The binder covered a mixed surface on a DUF2750 domain-containing protein from Pseudomonas. On one side lay a helical stretch bearing both charged and hydrophobic side chains, and on the other lay short strands and loops with exposed backbone groups.

Target sequence: MQHHPKKISNIVSLSKKERYEYFLRKVTDSMKLWGLFDAGWATLQAENSTIVPLWPEECFAKICATNEWSNLEPQHIDLQSFIDKWIPGLEGDNHLCLIFPTPSDQGMIITAHSLHHDLKRELSQYE

The starting design was a minibinder of 64 residues: MIKVRKFRREGFVVTIREFDDGTYFISILPEKGSARKAYYDPNFKSEEEALEKIKEKIEKLKKR

Backbone model:
């Protein structure tokens, strides 16, 4: 059984900063994160940068699979692979991350470098 | 050290990154216009495997 609708509503109602902090805790606990995928990963364009939306859990990605993303499905990424391979790749291409958007509120846009730093800090709390 | 190869193919920009452990990460995105999808894949053990997959993924990205 997934989250109850009340729990989902409470979490998506958090502020952008609170959702970012929730993301860090959840992905470091579960050791996975989520994007939307069908043949390729969903992206956005802002200014001159490609931005990859990422979610802490499947259900939150699924809620955002609407409009131009309606044919995409949640797909998880192993956290270790994200840190070891995705982050250097995204950083090298100067692609940004959009953390935990909801249907009504944008997520936090952050560089791969800063996200890496915050993930490492969160992981160190389990040692 | 990461080695990088970047080229254009059929309207896409392709990047292949080689990591110190001998594995490869690829990215594929449209050369022009707003990117609505990009392909990222960390799971290649050789550049040859990456290049073969790139052909397949470009065709899929064209179809949306």
């Amino acid at each position: 059984m997934q989250h109850h609708p009340k729990k989902i509503s409470n979490i998506v109602s958090l502020s952008k900063k609170e959702r970012y902090e929730y993301f860090l805790r959840k992905v470091t606990d579960s050791m996975k994160l989520w994007g939307l995928f069908d043949a390729g990963w969903a992206t956005l364009q802002a200014e001159n940068s490609t931005i990859v939306p990422l979610w802490p859990e499947e259900c939150f990605a699924k809620i955002c699979a609407t409009n131009e993303w309606s044919n995409l499905e949640p797909q998880h990424i192993d956290l270790q692979s994200f840190i070891d391979k995705w982050i250097p790749g995204l950083e090298g291409d100067n692609h940004l991350c959009l953390i935990f958007p909801t249907p009504s509120d944008q997520g936090m846009i952050i560089t791969a470098h800063s996200l890496h730093h915050d993930l490492k800090r969160e992981l160190s709390q389990y040692e | 050290m990461i080695k990088v190869r970047k080229f254009r193919r059929e309207g896409f920009v392709v990047t292949i990154r080689e990591f110190d452990d001998g594995t490869y990460f690829i990215s594929i995105l449209p050369e022009k216009g707003s990117a609505r999808k990009a392909y990222y894949d960390p799971n290649f053990k050789s550049e040859e495997e990456a290049l073969e997959k790139i052909k397949e993924k470009i065709e899929k990205l064209k179809k949306r």

The binder laid its β-sheet across the target's helical stretch from K85 to D93, while the loop leading into its fourth strand ran alongside target residues D38 to T43. All structures and outcomes were computed, with nothing measured in the laboratory. Each variant was made from the best design so far, called the parent.

## Variant 1: P42A

P42, in the binder's fourth strand, rested against target K85 and was replaced by alanine. The predicted effect on binding was beneficial, and P42A was carried forward. A42 touched the same lysine, so the contacts did not explain the gain. Alanine may have suited the strand better, since proline restricts the backbone and lacks an amide hydrogen.

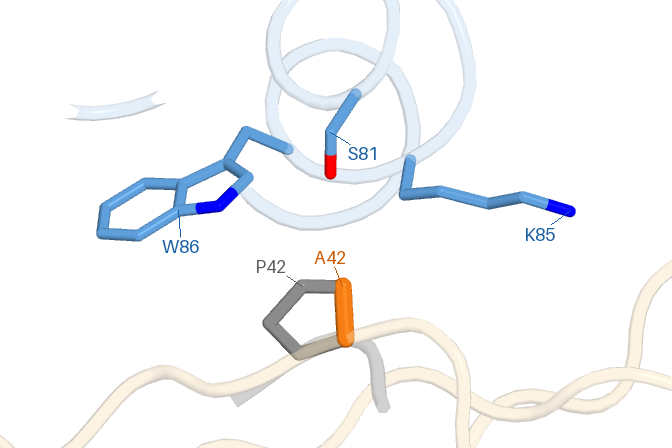
P42A is shown near target S81, K85 and W86, with the old side chain gray, the new one orange and target residues blue. Here and below, any dashes link polar atoms that lie close in one sampled model; some don't hold up in repeat predictions, and the text doesn't count them.

## Variant 2: R17K, R36P, Y40T

In the parent, R17 lay over target G89 and G92 and formed a salt bridge with D93. Binder R36 paired its backbone with target T43 and its charge with E68. Binder Y40 nestled among target W41, V52, W86, L90 and H95.

Together, the substitutions severely impaired predicted binding, and the parent was kept. The variant could not be placed reliably on the target. Proline cannot donate a backbone hydrogen bond, and threonine fills far less space than tyrosine, but no single substitution could be blamed.

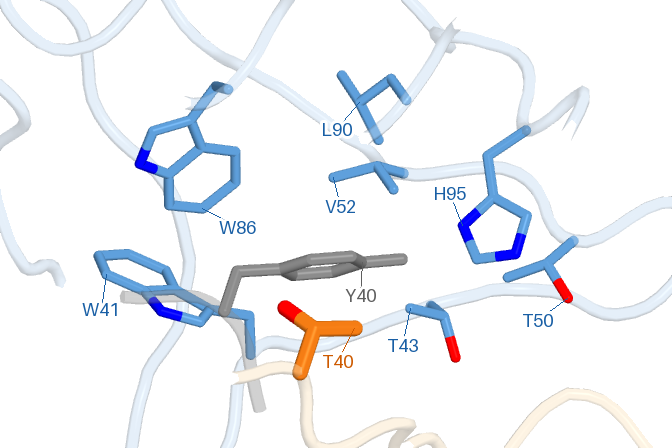
Y40T is shown among target W41, V52, W86, L90 and H95.

## Variant 3: F25Y

F25Y added a hydroxyl to a ring in the binder's third strand that lay against target K85, W86 and G89. The computed effect was unfavorable for binding, so F25 stayed. Y25 still reached K85 and G89 but lost W86. The polar hydroxyl probably fitted poorly here and drew the ring away from the tryptophan.

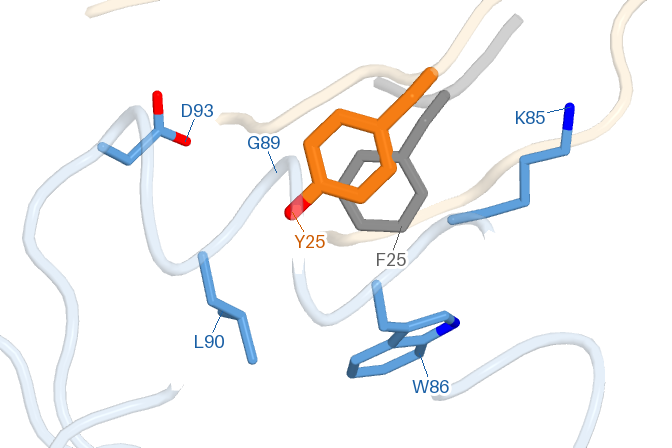
F25Y is shown beside target K85, W86 and G89.

## Variant 4: F19D, T23E, N43S

All three binder positions lay near target K85. F19 leaned on it and on target P88, T23 hydrogen-bonded to it, and N43 grazed it along with target S81.

For this variant, the expected strength of binding shrank sharply, and the parent stood. No dependable model of the complex emerged. Acidic residues might seem natural partners for a lysine, but they may have repelled binder D21 or failed to make up for the lost aromatic surface. The individual effects were not separated.

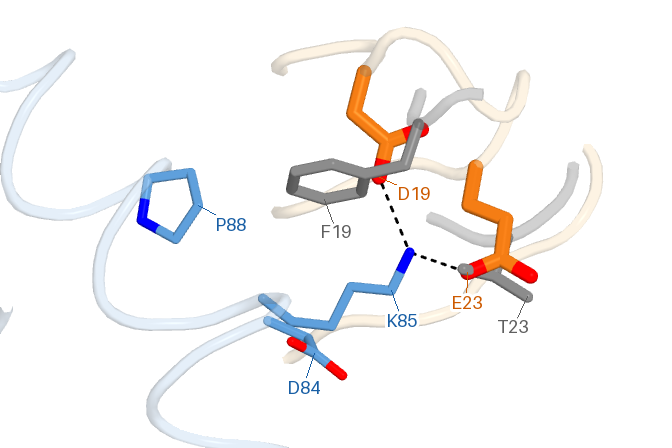
F19D and T23E are shown with target D84, K85 and P88.

## Variant 5: A35H, Y40T, A42V

Binder A35 touched target Q45 and hydrogen-bonded through its backbone to T43. Binder Y40 occupied the hydrophobic patch around target W41 and W86, and binder A42 met target K85.

In predicted binding, the variant fell far short of the parent and was dropped. Its position on the target was uncertain. Y40T had now appeared in two such variants, which cast suspicion on it, although it was never tested alone.

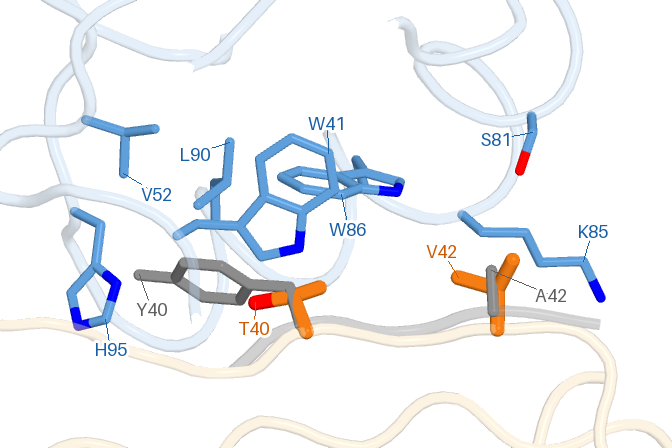
Y40T and A42V are shown with target W41, V52, K85, W86 and H95.

## Variant 6: S27F

S27, in the binder's third strand, hydrogen-bonded to target D93. Replacing it with phenylalanine left a much weaker predicted binder, and serine was retained. No bound arrangement could be assigned with confidence. The substitution removed a hydrogen-bonding group and probably forced a bulky ring into a space suited to a small polar residue.

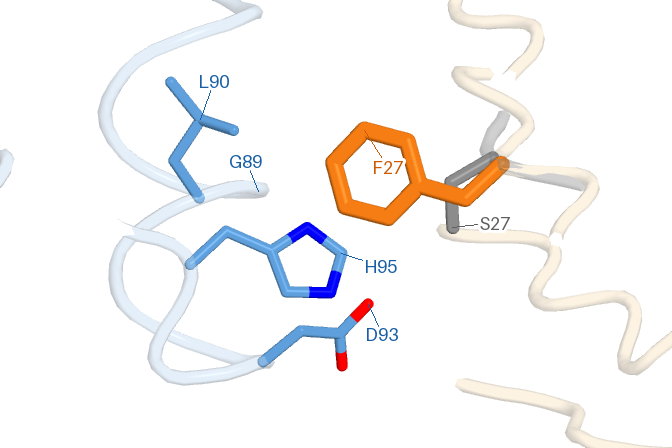
S27F is shown near target G89, L90, D93 and H95.

## Variant 7: S34Y

S34, a binder loop residue that only brushed target Q45, became tyrosine. The change was predicted to be detrimental and was not kept. Y34 made fuller contact with Q45, so the contacts offered no clear reason for the decline. Added contact alone did not ensure a better design.

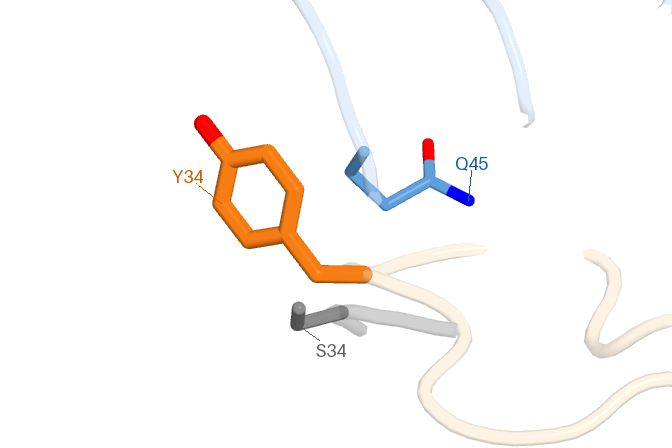
S34Y is shown beside target Q45.

## Variant 8: L29T

L29, in the binder's third strand, pressed against target T50 and H95. Substituting threonine improved modelled binding, and this variant became the parent. T29 made only glancing contact with those two residues. Its β-branched side chain may have favored the strand, or its smaller, more polar surface may have better matched these polar neighbors.

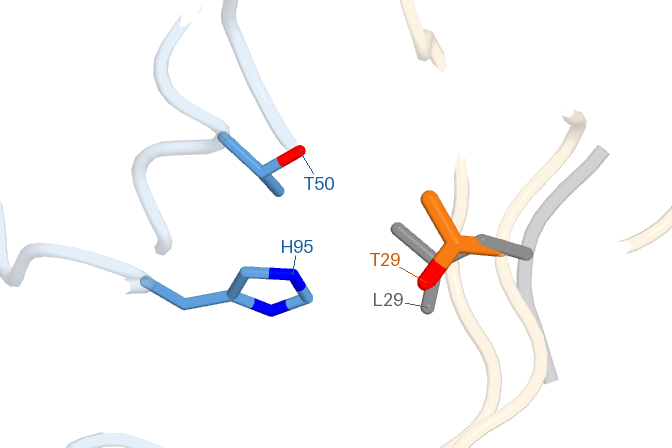
L29T is shown with target T50 and H95.

## Variant 9: F25L

F25L put a branched aliphatic side chain in place of the binder ring that spanned target K85, W86 and G89. The predicted effect was strongly unfavorable for binding, and the parent was unchanged. L25 reached only K85. Leucine preserved the hydrophobic character but apparently lacked the reach and flat face needed to cover this part of the helix.

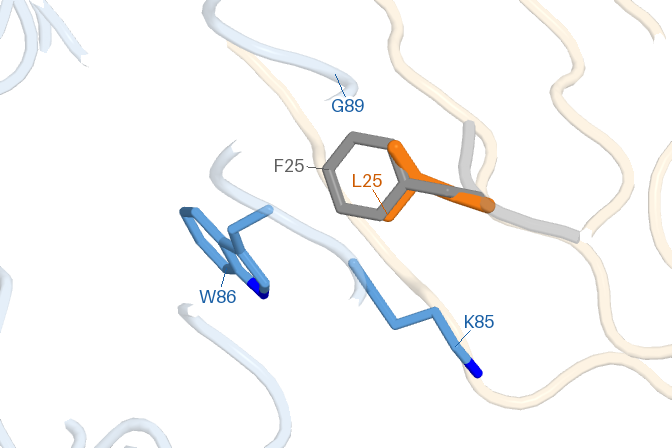
F25L is shown against target K85, W86 and G89.

## Variant 10: F25M

The same binder ring, resting on target K85, W86 and G89, was next exchanged for flexible methionine. Computed binding strength dropped steeply, so F25 again stayed.

M25 kept K85 and W86 but lost G89. Farther away, binder K37 lost its salt bridge to target D38 and its backbone hydrogen bond to T43. Each replacement for F25 had given up part of its footprint, suggesting that the site favored the particular shape of phenylalanine.

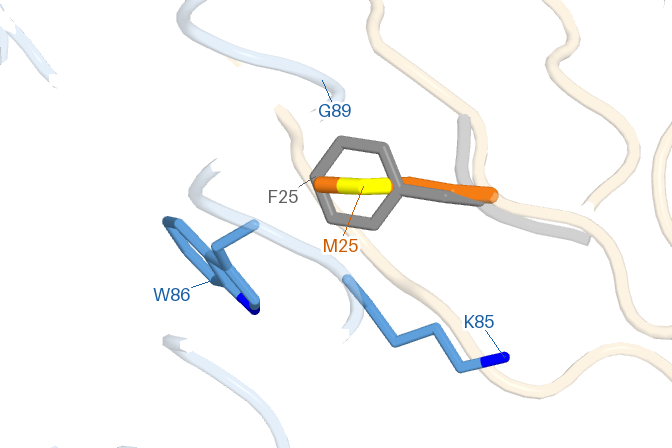
F25M is shown against target K85, W86 and G89.

## Variant 11: K60E

K60E reversed a charge in the binder's helix, where the lysine had scarcely reached target A39. The variant outperformed the parent in predicted binding and replaced it. E60 settled against A39, and binder K57 gained a hydrogen bond to the backbone of that same target residue. Glutamate may have eased repulsion in this lysine-rich helix and helped to position K57, about one turn away.

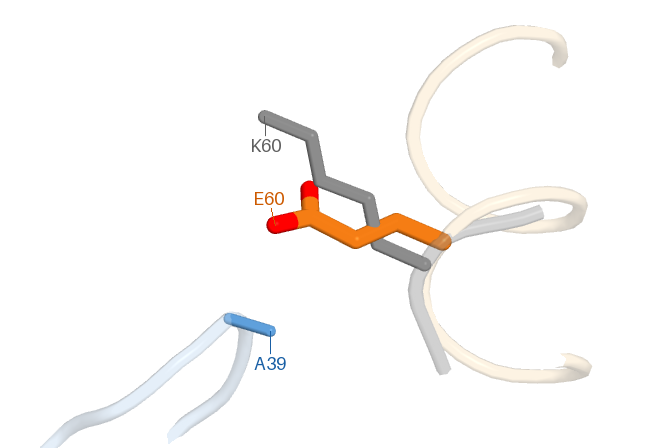
K60E is shown beside target A39.

## Variant 12: G33L, R36L, K37L

Three binder loop residues became leucine. G33 had made no consistent target contact. R36 had paired with the backbone of target T43 and formed a salt bridge with E68. K37 had touched target G40 and engaged D38 through both a salt bridge and a hydrogen bond to its backbone.

The substitutions left a stronger predicted binder, and all were carried forward. L33 lay against target Q45 and A46, and binder P30 also reached Q45. L36 kept the backbone pairing, added a hydrogen bond from its backbone to T43 and rested on E68. L37 touched target G40 and L72. Nonpolar packing seemed to outweigh the lost salt bridges, which often contribute little when exposed to water, but the gain could be credited only to the set.

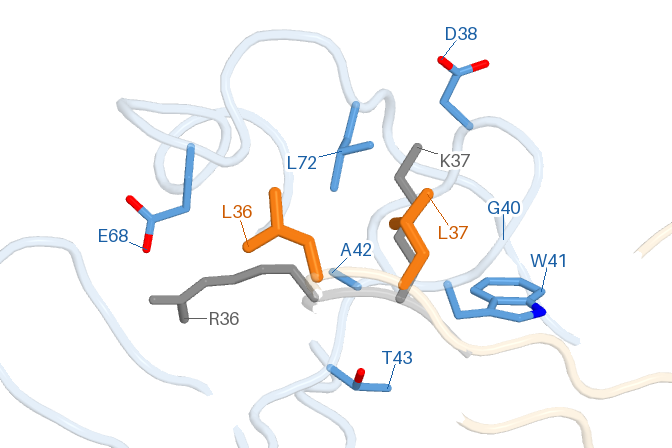
K37L and R36L are shown with target D38, G40, T43, E68 and L72.

## Variant 13: R17I

R17, in the binder's second strand, stretched across target G89 and G92 and paired with D93. Its replacement by isoleucine was predicted to be highly detrimental and was discarded.

I17 merely skimmed target P88 and G89. Binder K6 and T15 gained polar contacts with D93, while binder P30 and L33 lost target Q45. Arginine probably served by combining length with positive charge, and the new partners for D93 did not appear to compensate.

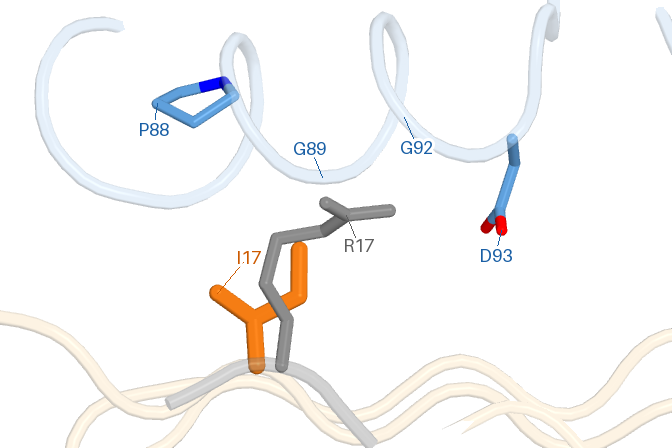
R17I is shown near target P88, G89, G92 and D93.

## Variant 14: L37R

L37R returned a positive charge to the binder position where leucine touched target G40 and L72. It impaired modelled binding, and leucine was retained.

R37 kept both contacts, formed a salt bridge and a hydrogen bond with target D38, and bonded through its backbone to T43. However, binder P30 and L33 lost target Q45, and binder L36 lost a backbone hydrogen bond to T43. The local gains may have come at the expense of the fit of the whole loop.

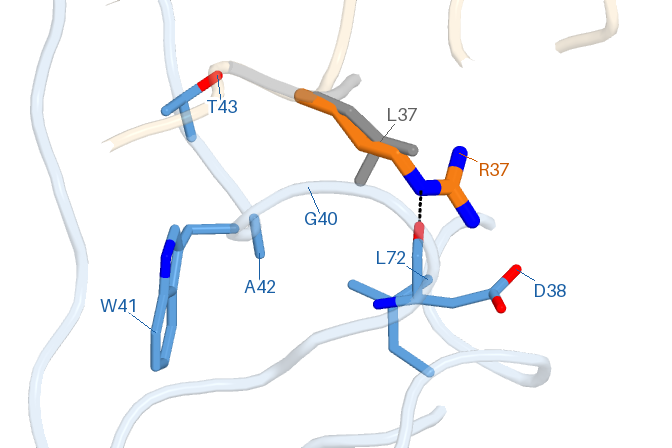
L37R is shown with target D38, G40, T43 and L72.

## Variant 15: Y40F

Y40F removed only a hydroxyl from the binder. The tyrosine had sat among target W41, V52, W86, L90 and H95, hydrogen-bonding to H95 and, through its backbone, to W41. The computed effect was very unfavorable for binding, and the parent remained.

The binder shifted on the target, leaving F40 without a stable contact. Binder A35 and L36 gained contacts with target T43 and G40, respectively, but binder R17, F19 and D21 lost theirs with target G92, P88 and K85. The hydrogen bond to H95 had probably helped to fix both the ring and the orientation of the sheet.

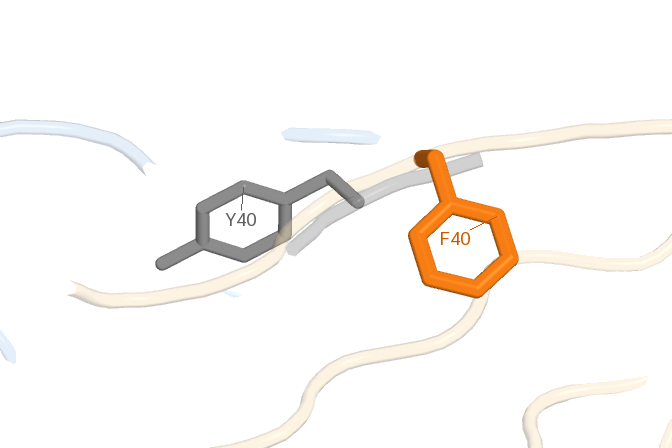
Y40F is shown with the parent binder superimposed on the variant's pose.

## Variant 16: T15Y, E60Y, R64Q

In the parent, T15 touched target D93, E60 rested on target A39, and R64 formed a salt bridge with target D38. With all three substituted, the expected strength of binding fell greatly, and the variant was set aside.

Y15 and Y60 kept the same target neighbors, but Q64 made no lasting contact, and binder K57 lost its hydrogen bond to A39. The loss of these polar links may have loosened the binder's helix from the target loop, although the share of each substitution was unknown.

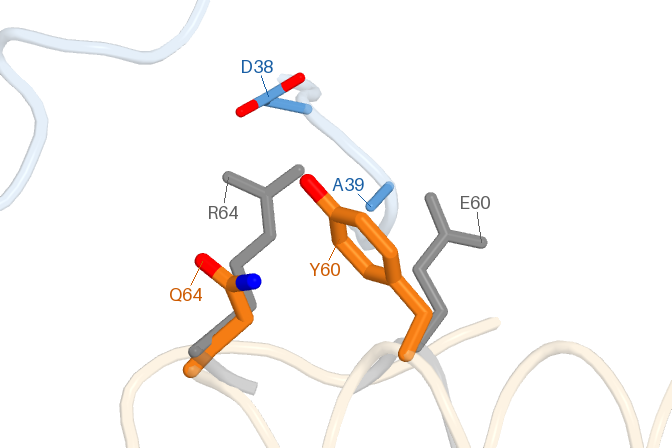
E60Y and R64Q are shown with target D38 and A39.

## The final design and the target's preferences

The best design overall was variant 12: MIKVRKFRREGFVVTIREFDDGTYFISITPEKLSALLAYYDANFKSEEEALEKIKEKIEELKKR

It carried L29T, G33L, R36L, K37L, P42A and K60E. Its predicted binding was far better than that of the starting design, and its interface was modelled with confidence.

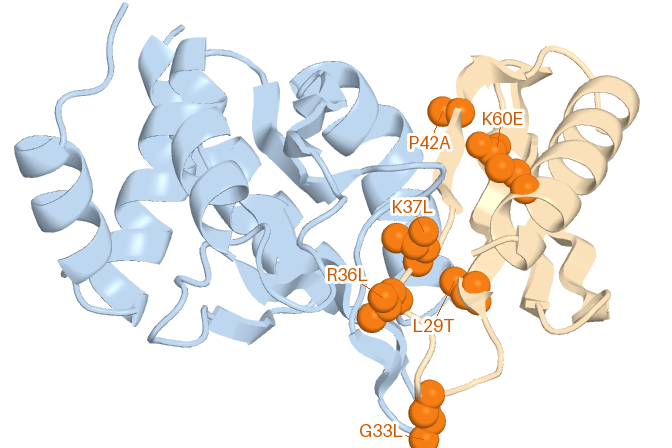
The final complex is shown with the target pale blue, the binder pale orange and the side chains that differ from the start as orange spheres.

Near the target's helix, the predictions favored keeping the binder's original anchors. Position 40 called for tyrosine, with its ring in the hydrophobic patch and a hydrogen bond to target H95. Position 25 called for phenylalanine across target K85, W86 and G89. A long, positive arginine at 17 and a small, polar serine at 27 suited target D93. Binder F19, D21 and T23 surrounded target K85, though none was tested alone.

Along the target's loops, the predictions favored a binder that paired its backbone with target W41 and T43 and carried leucines, as a group, at 33, 36 and 37. They also favored threonine at 29, alanine at 42 and glutamate at 60. They argued against a large aromatic residue at 27 or 34, arginine in place of leucine at 37, and even the seemingly conservative exchange of phenylalanine and tyrosine at 25 or 40.